Student: The binder covers a largely helical surface of a TusA family sulfurtransferase, where hydrophobic side chains lie among charged ones.

The target is: MMDEAEATRGADADRFLDARGIACPLPVLKARKHLAGMAPGERLRVEATDPMAAIDLPHLCQEDGHLLVRQERFEEAGRTILRFVIERGTRVAQSD

The starting minibinder, 90 residues long, is: GYYLYEYRYPYGNIMLFLRDIENPQDFGGRNFPVSPGRYKAYVVRDNDDDDEFEVLREEEIDASNLSPKQAAERAIAIFEEAVAEVLAAQ

In silico complex, binder last:
């Protein structure tokens, strides 16, 4: 029987990016690189502690055509953790 | 907002990002930021073989009394210096 963490990962997101403790602009750059390598419809969960992630990741979704499925904030060990679930969009990365 | 300027070389990519410190939600679309203000310039190296990034520069530009063109010139100079250092280390 799968444990709760494995079941949550399988039901919630296909990939995980741990960007905690990583400063702007790296969380959004790492997320963009991961999403570019994912198939449409796959989901990436990102966790970050830099408050700029709350600005950068929604913008990345708008610019690159991904769906921001969920955005959460919670406290862990005295730090605010920002969590995002992003669904890789169907738009092919090409210039117009 | 963000301004993306790139230098592609055989082992990766070097990118310039700008963030308006006082209006970080302003991305300026594809245009350089037009308002006076304070900006943070980041020059970042992206290595092709993994998801590692290296911050080569992190500098503040006080463009409170600069035109958008002058602010861009300051940011591009930071970028070009970082690119030259990478190429010289080849």
């Amino acid at each position: 029987m799968m444990d709760e963490a494995e079941a949550t990962r399988g039901a919630d997101a296909d990939r995980f990016l741990d960007a905690r403790g990583i400063a702007c602009p790296l969380p959004v750059l790492k997320a963009r690189k991961h999403l570019a390598g994912m198939a449409p419809g796959e989901r990436l969960r990102v966790e970050a502690t830099d408050p700029m992630a709350a600005i950068d990741l929604p913008h990345l979704c708008q610019e690159d055509g991904h769906l921001l499925v969920r955005q959460e904030r919670f406290e862990e060990a005295g730090r605010t953790i920002l969590r995002f679930v992003i669904e890789r969009g169907t738009r092919v990365a090409q210039s117009d | 907002g963000y301004y993306l300027y790139e230098y592609r070389y055989p082992y990766g990519n070097i990118m310039l990002f700008l963030r308006d410190i006082e209006n970080p939600q302003d991305f300026g679309g594809r245009n350089f930021p037009v308002s006076p203000g304070r900006y943070k310039a980041y020059v970042v190296r992206d290595n092709d073989d993994d998801d590692e990034f290296e911050v080569l520069r992190e500098e503040e530009i006080d463009a409170s009394n600069l035109s958008p063109k002058q602010a861009a010139e300051r940011a591009i100079a930071i970028f070009e210096e970082a690119v030259a250092e990478v190429l010289a280390a080849q």

How do they meet?

Tutor: The binder's strands and loops cover the target's C24, P25, L26 and L29, reaching K30 and K33 as well as M52, I55, D56 and H59. All structures and binding effects here are predicted, not measured.

Student: Would you rate F17I with Y42R as positive, negative or null for affinity?

Tutor: Strongly negative, the predictions say. In the starting binder's strands, F17 rests on the target's L29, and Y42 covers its C24 and P25. The variant has no reliably predicted binding position. A charge beside that nonpolar patch may be costly, but neither mutation can be singled out.

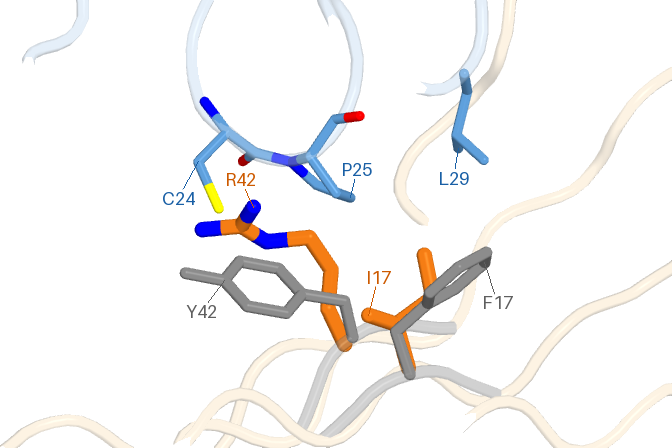
Y42R and F17I overlaid on the earlier design's pose near target C24, P25 and L29, with old side chains gray, new ones orange and target residues blue. In every panel, a dashed line is a polar contact in that particular model; the description keeps to bonds found in a majority of the models.

Student: Does the binder bind better with Q25A and F79Y?

Tutor: Yes, predicted binding is better, and both enter the running best. Binder loop position 25 only grazes the target's I55 either way, and helix position 79 makes no lasting contact. Elsewhere, binder Y2 now meets target H59, M15 meets L29, and E6 forms a salt bridge with R32. The benefit may therefore be indirect.

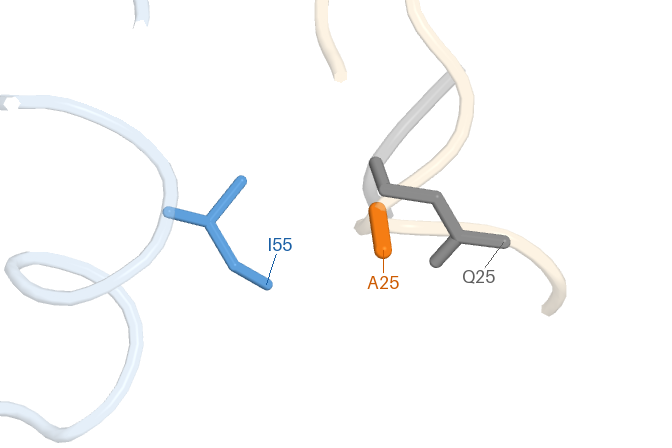
Q25A beside target I55.

Student: What verdict would you give V44I with F53Y?

Tutor: Neutral; predicted binding is flat, so neither is kept. On the third strand, I44 extends valine's contact with target L29 to P25 and L26. In the nearby loop, Y53 still covers target L26, L29 and K30, losing K33 but hydrogen bonding to L29's backbone. The added contacts bring no net benefit.

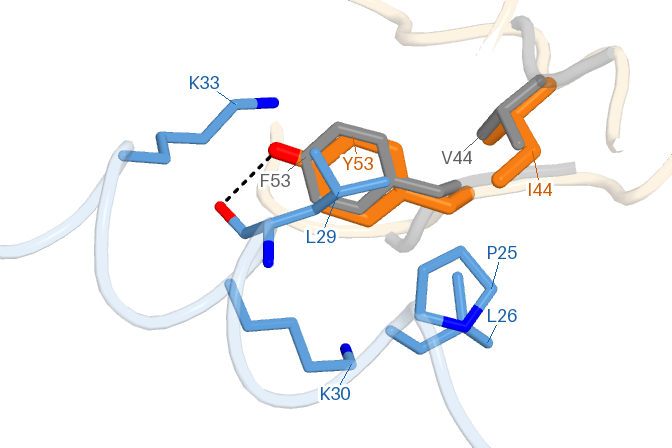
F53Y and V44I with target P25, L26, L29, K30 and K33.

Student: Is F53D a gain-of-affinity mutation?

Tutor: No, it reduces predicted affinity. Phenylalanine lies across the target's L26, L29, K30 and K33, whereas aspartate offers only a salt bridge to K33. Lysines have long hydrocarbon stems, so this positively charged patch probably also rewards nonpolar cover.

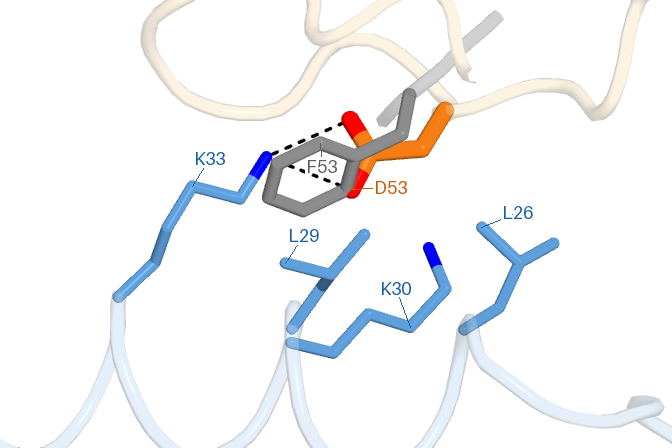
F53D with target L26, L29, K30 and K33.

Student: True or false: compared with the running best, E6L with Y42L changes binding very little.

Tutor: False; modelled binding deteriorates sharply. The binder's first strand loses its salt bridge from E6 to target R32, while L42 keeps target P25 but loses C24. Either loss could contribute.

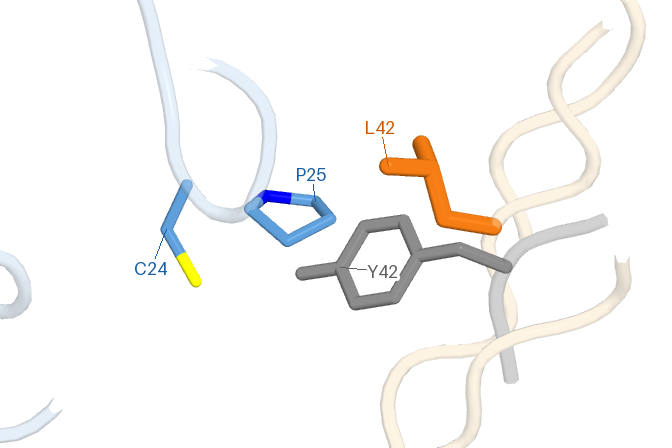
Y42L beside target C24 and P25.

Student: Is R19F positive, negative or null for affinity?

Tutor: Very negative, by prediction. R19, on the binder's second strand, lies against target M52 and pairs with D56. Phenylalanine keeps M52 and adds C24 but cannot supply the charge. Binder F17 also loses target P25 and V28, suggesting that the disturbance spreads.

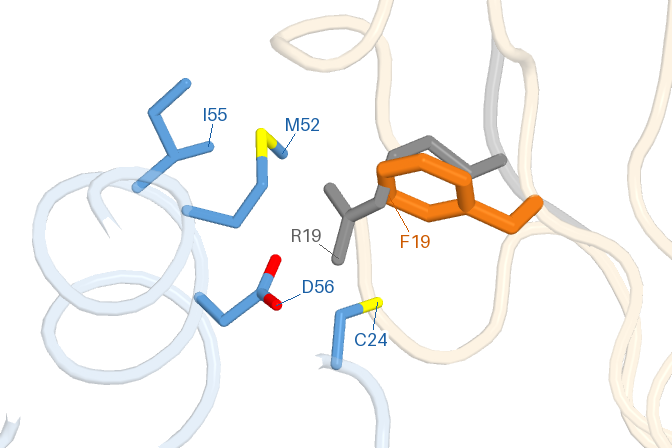
R19F with target C24, M52 and D56.

Student: Does the binder bind better with Y42L alone?

Tutor: No, it is predicted to bind far worse, even with E6 left in place. Leucine again reaches target P25 without C24, and neighbouring contacts with target V28, L29 and R32 disappear. A broad, flat ring probably fits this target loop better than a branched chain.

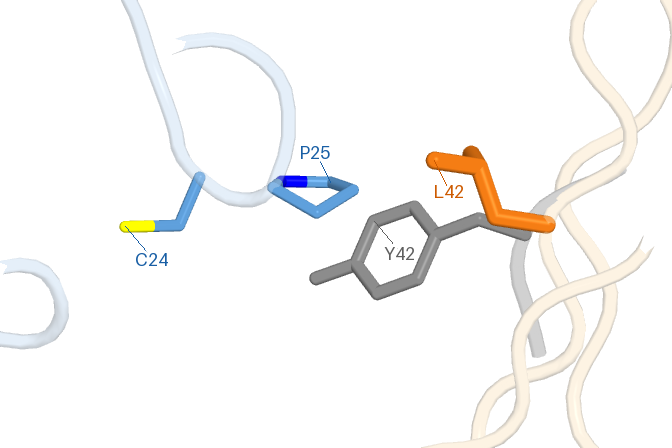
Y42L with target C24 and P25.

Student: What is your verdict on R19W?

Tutor: Unfavourable; computed binding goes down. Tryptophan settles on the target's C24, P25 and V28, giving up M52 and the D56 salt bridge. As with phenylalanine, new hydrophobic contact apparently fails to replace what arginine provides.

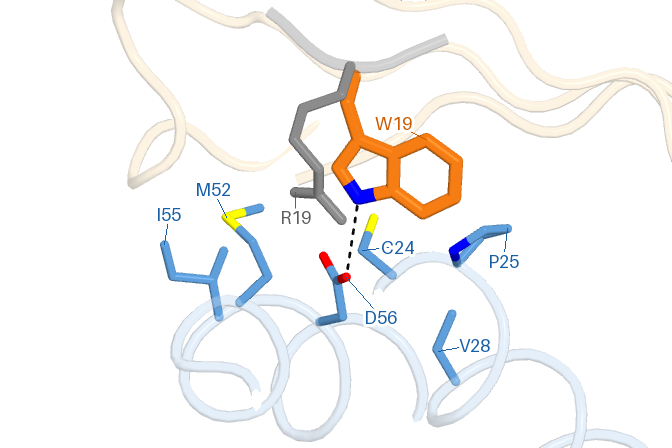
R19W with target C24, P25, V28, M52 and D56.

Student: Does F27Y bring a gain in affinity?

Tutor: No, predicted affinity is essentially unchanged, so F27 stays. Either ring in this binder loop touches target H59, and tyrosine adds a hydrogen bond to the backbone of target I55. That bond may merely replace one with water.

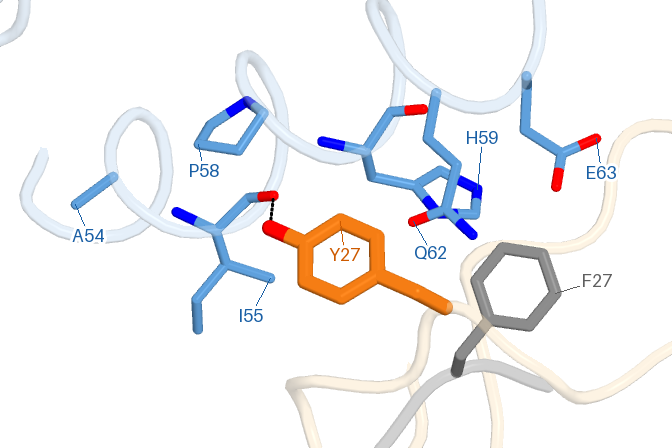
F27Y near target I55 and H59.

Student: True or false: D46S with E52A changes binding very little.

Tutor: False; predicted binding deteriorates greatly. In the running best, binder D46 and E52 form salt bridges with target K33 and K30, respectively. Without those acids, the binder cannot be placed with confidence. Charge pairing probably matters here, though each acid's share is unknown.

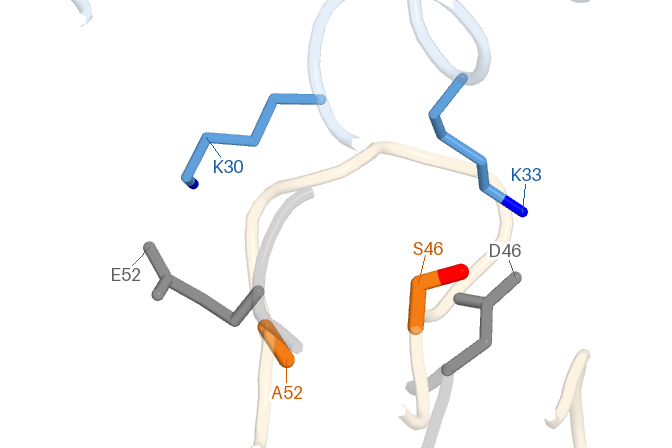
D46S and E52A with target K30 and K33.

Student: How would you rate F17I with P24M: positive, negative or null?

Tutor: Negative for predicted affinity. In the running best, F17 presses on target P25 and V28, whereas isoleucine only brushes P25 and L29. Binder loop position 24 switches from target I55 to M52, and binder F27 loses target H59. The missing aromatic ring or a looser loop could be responsible.

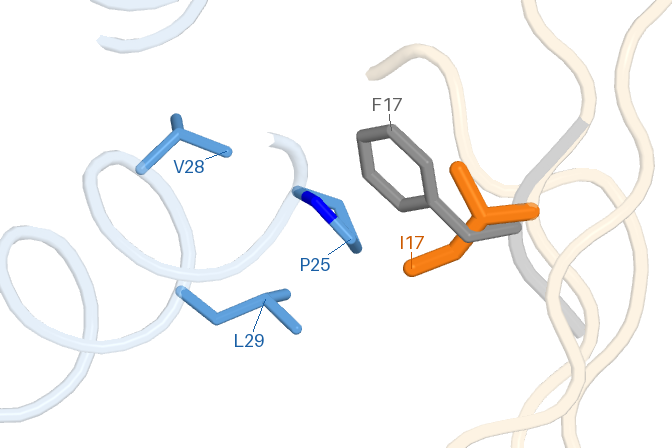
F17I with target P25, V28 and L29.

Student: Does the binder bind better with Y42F?

Tutor: Yes, far better in the predictions, and it joins the running best. The ring covers target C24 and P25 with or without its hydroxyl. Binder F17 gains target C24 and Y2 gains a backbone hydrogen bond with H59, although the binder's F27 and E52 lose their partners. Plausibly this nonpolar spot suits a ring with no polar group to bury.

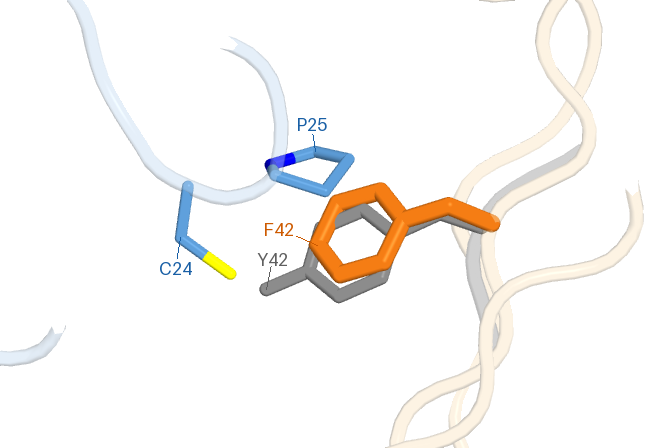
Y42F beside target C24 and P25.

Student: What verdict does F53T get?

Tutor: Unfavourable; predicted binding falls steeply. Threonine retains target L26 but loses L29, K30 and K33, and seems too small to span the patch. Binder Y2 also loses its contacts with target V28 and D56.

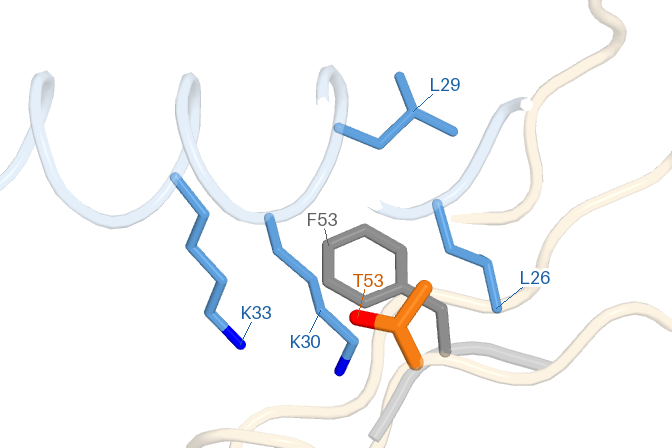
F53T with target L26, L29, K30 and K33.

Student: Is L4A with R19K a gain for affinity?

Tutor: No, it greatly reduces computed affinity. L4, on the binder's first strand, lies against target L29 and R32, which alanine fails to reach. K19 preserves the M52 contact and D56 salt bridge and adds C24. That casts suspicion on L4A, but the pair does not isolate it.

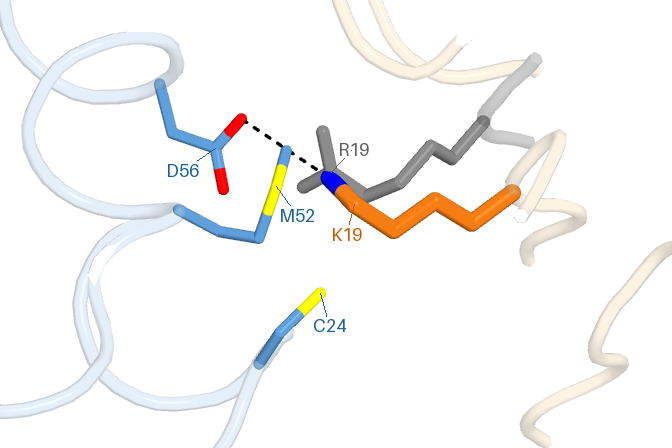
R19K with target C24, M52 and D56.

Student: True or false: F17Y with V44A changes binding very little.

Tutor: True, as modelled, and the running best stands. Y17 keeps target C24, P25 and V28 and hydrogen bonds to D56, while binder R19 loses its salt bridge to that aspartate. A44 gives up target L29. The gains and losses may cancel.

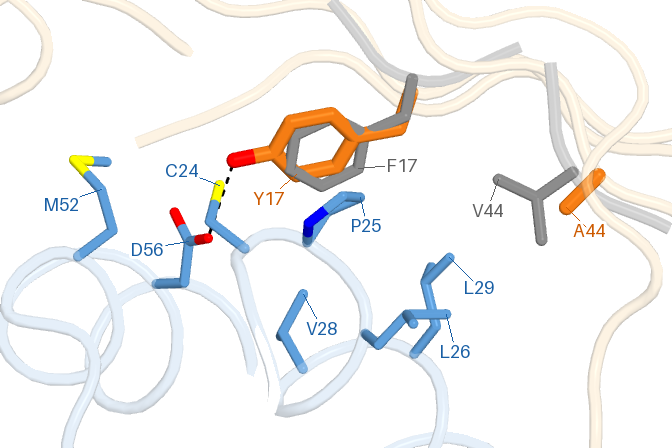
F17Y and V44A with target C24, P25, V28, L29 and D56.

Student: Rate L4D as positive, negative or null.

Tutor: Strongly negative for expected affinity. Aspartate loses leucine's contacts with target L29 and R32 and forms no stable salt bridge with that arginine. This position seems to need nonpolar bulk despite the nearby charge.

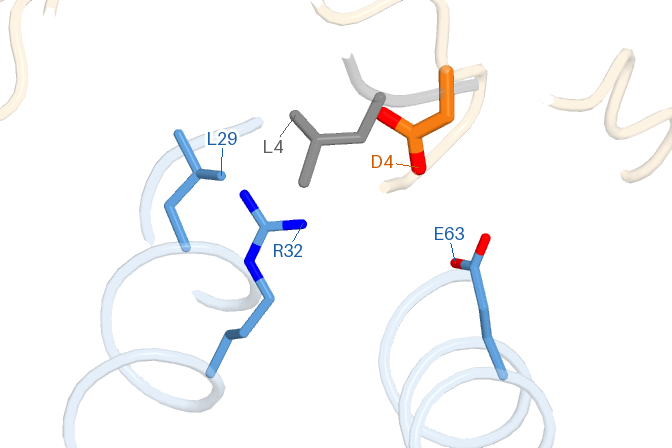
L4D near target L29, R32 and E63.

Student: Is binding better with Y2W?

Tutor: No, it is predicted to be far worse. Binder Y2 fits against target V28, D56 and H59, with a backbone hydrogen bond to H59. Tryptophan lies on R32 instead, and binder L4 and E6 lose their hold on that arginine. The larger ring probably cannot occupy tyrosine's place.

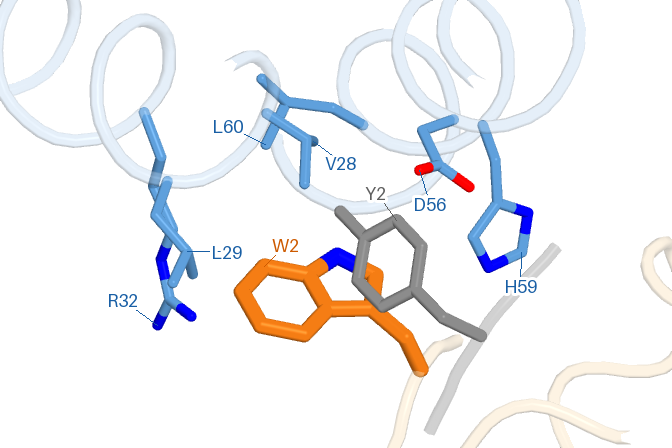
Y2W with target V28, R32, D56 and H59.

Student: What verdict would you give F53I?

Tutor: Unfavourable; modelled binding drops sharply. Isoleucine touches the same target residues as phenylalanine, though binder D51 loses a backbone hydrogen bond with target K30. The contacts hardly explain so large a drop, and the ring's flat shape may matter.

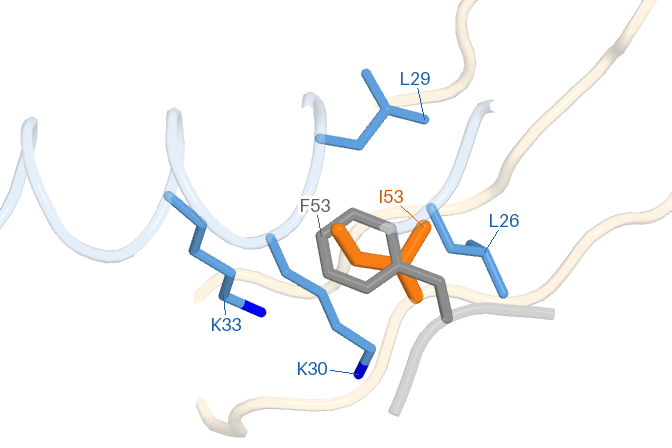
F53I with target L26, L29, K30 and K33.

Student: Is F17A with F53E a gain-of-affinity pair?

Tutor: No, it greatly reduces predicted affinity. A17 loses target C24, P25 and V28. E53 touches and forms a salt bridge with target K30 but leaves L26, L29 and K33. Removing either ring could account for the decline.

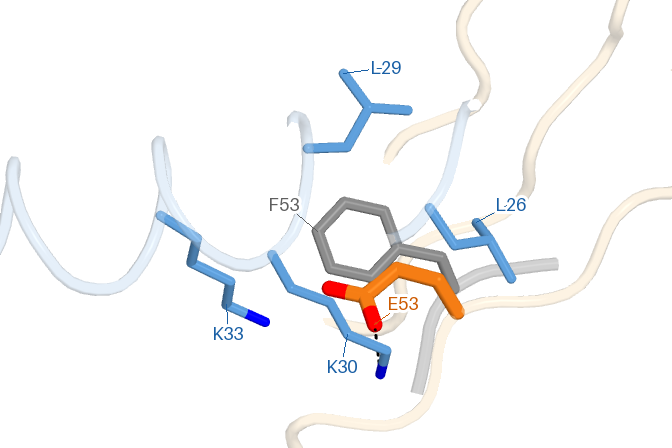
F53E with target L26, L29, K30 and K33.

Student: Which design is best overall?

Tutor: The one carrying Q25A, Y42F and F79Y, which has a confidently modelled interface and is predicted to bind far better than the start.

Its sequence is: GYYLYEYRYPYGNIMLFLRDIENPADFGGRNFPVSPGRYKAFVVRDNDDDDEFEVLREEEIDASNLSPKQAAERAIAIYEEAVAEVLAAQ

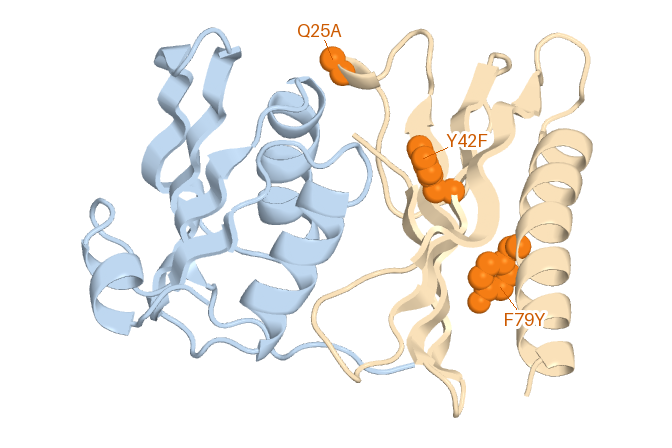
The final complex, with the target pale blue, the binder pale orange and the side chains from Q25A, Y42F and F79Y as orange spheres.

Student: What does this target want from a binder?

Tutor: The predictions favor well-fitted aromatic rings over its nonpolar surface: binder F42 on target C24 and P25, F17 on those residues and V28, and F53 across L26, L29, K30 and K33. Phenylalanine is much preferred to tyrosine at 42, while tyrosine appears tolerated at 17 and 53, judging only from paired mutations.

Around that core, they favor binder Y2 against target V28, D56 and H59, leucine at 4, and arginine at 19 facing target D56. Binder acids facing the target's R32 and lysines look useful too, although none is tested alone.

They argue against replacing the core rings with small, branched or charged side chains, putting an acid at 4, enlarging Y2 to tryptophan, or making position 19 aromatic. An added salt bridge or hydrogen bond does not guarantee better predicted binding, especially when it costs nonpolar contact.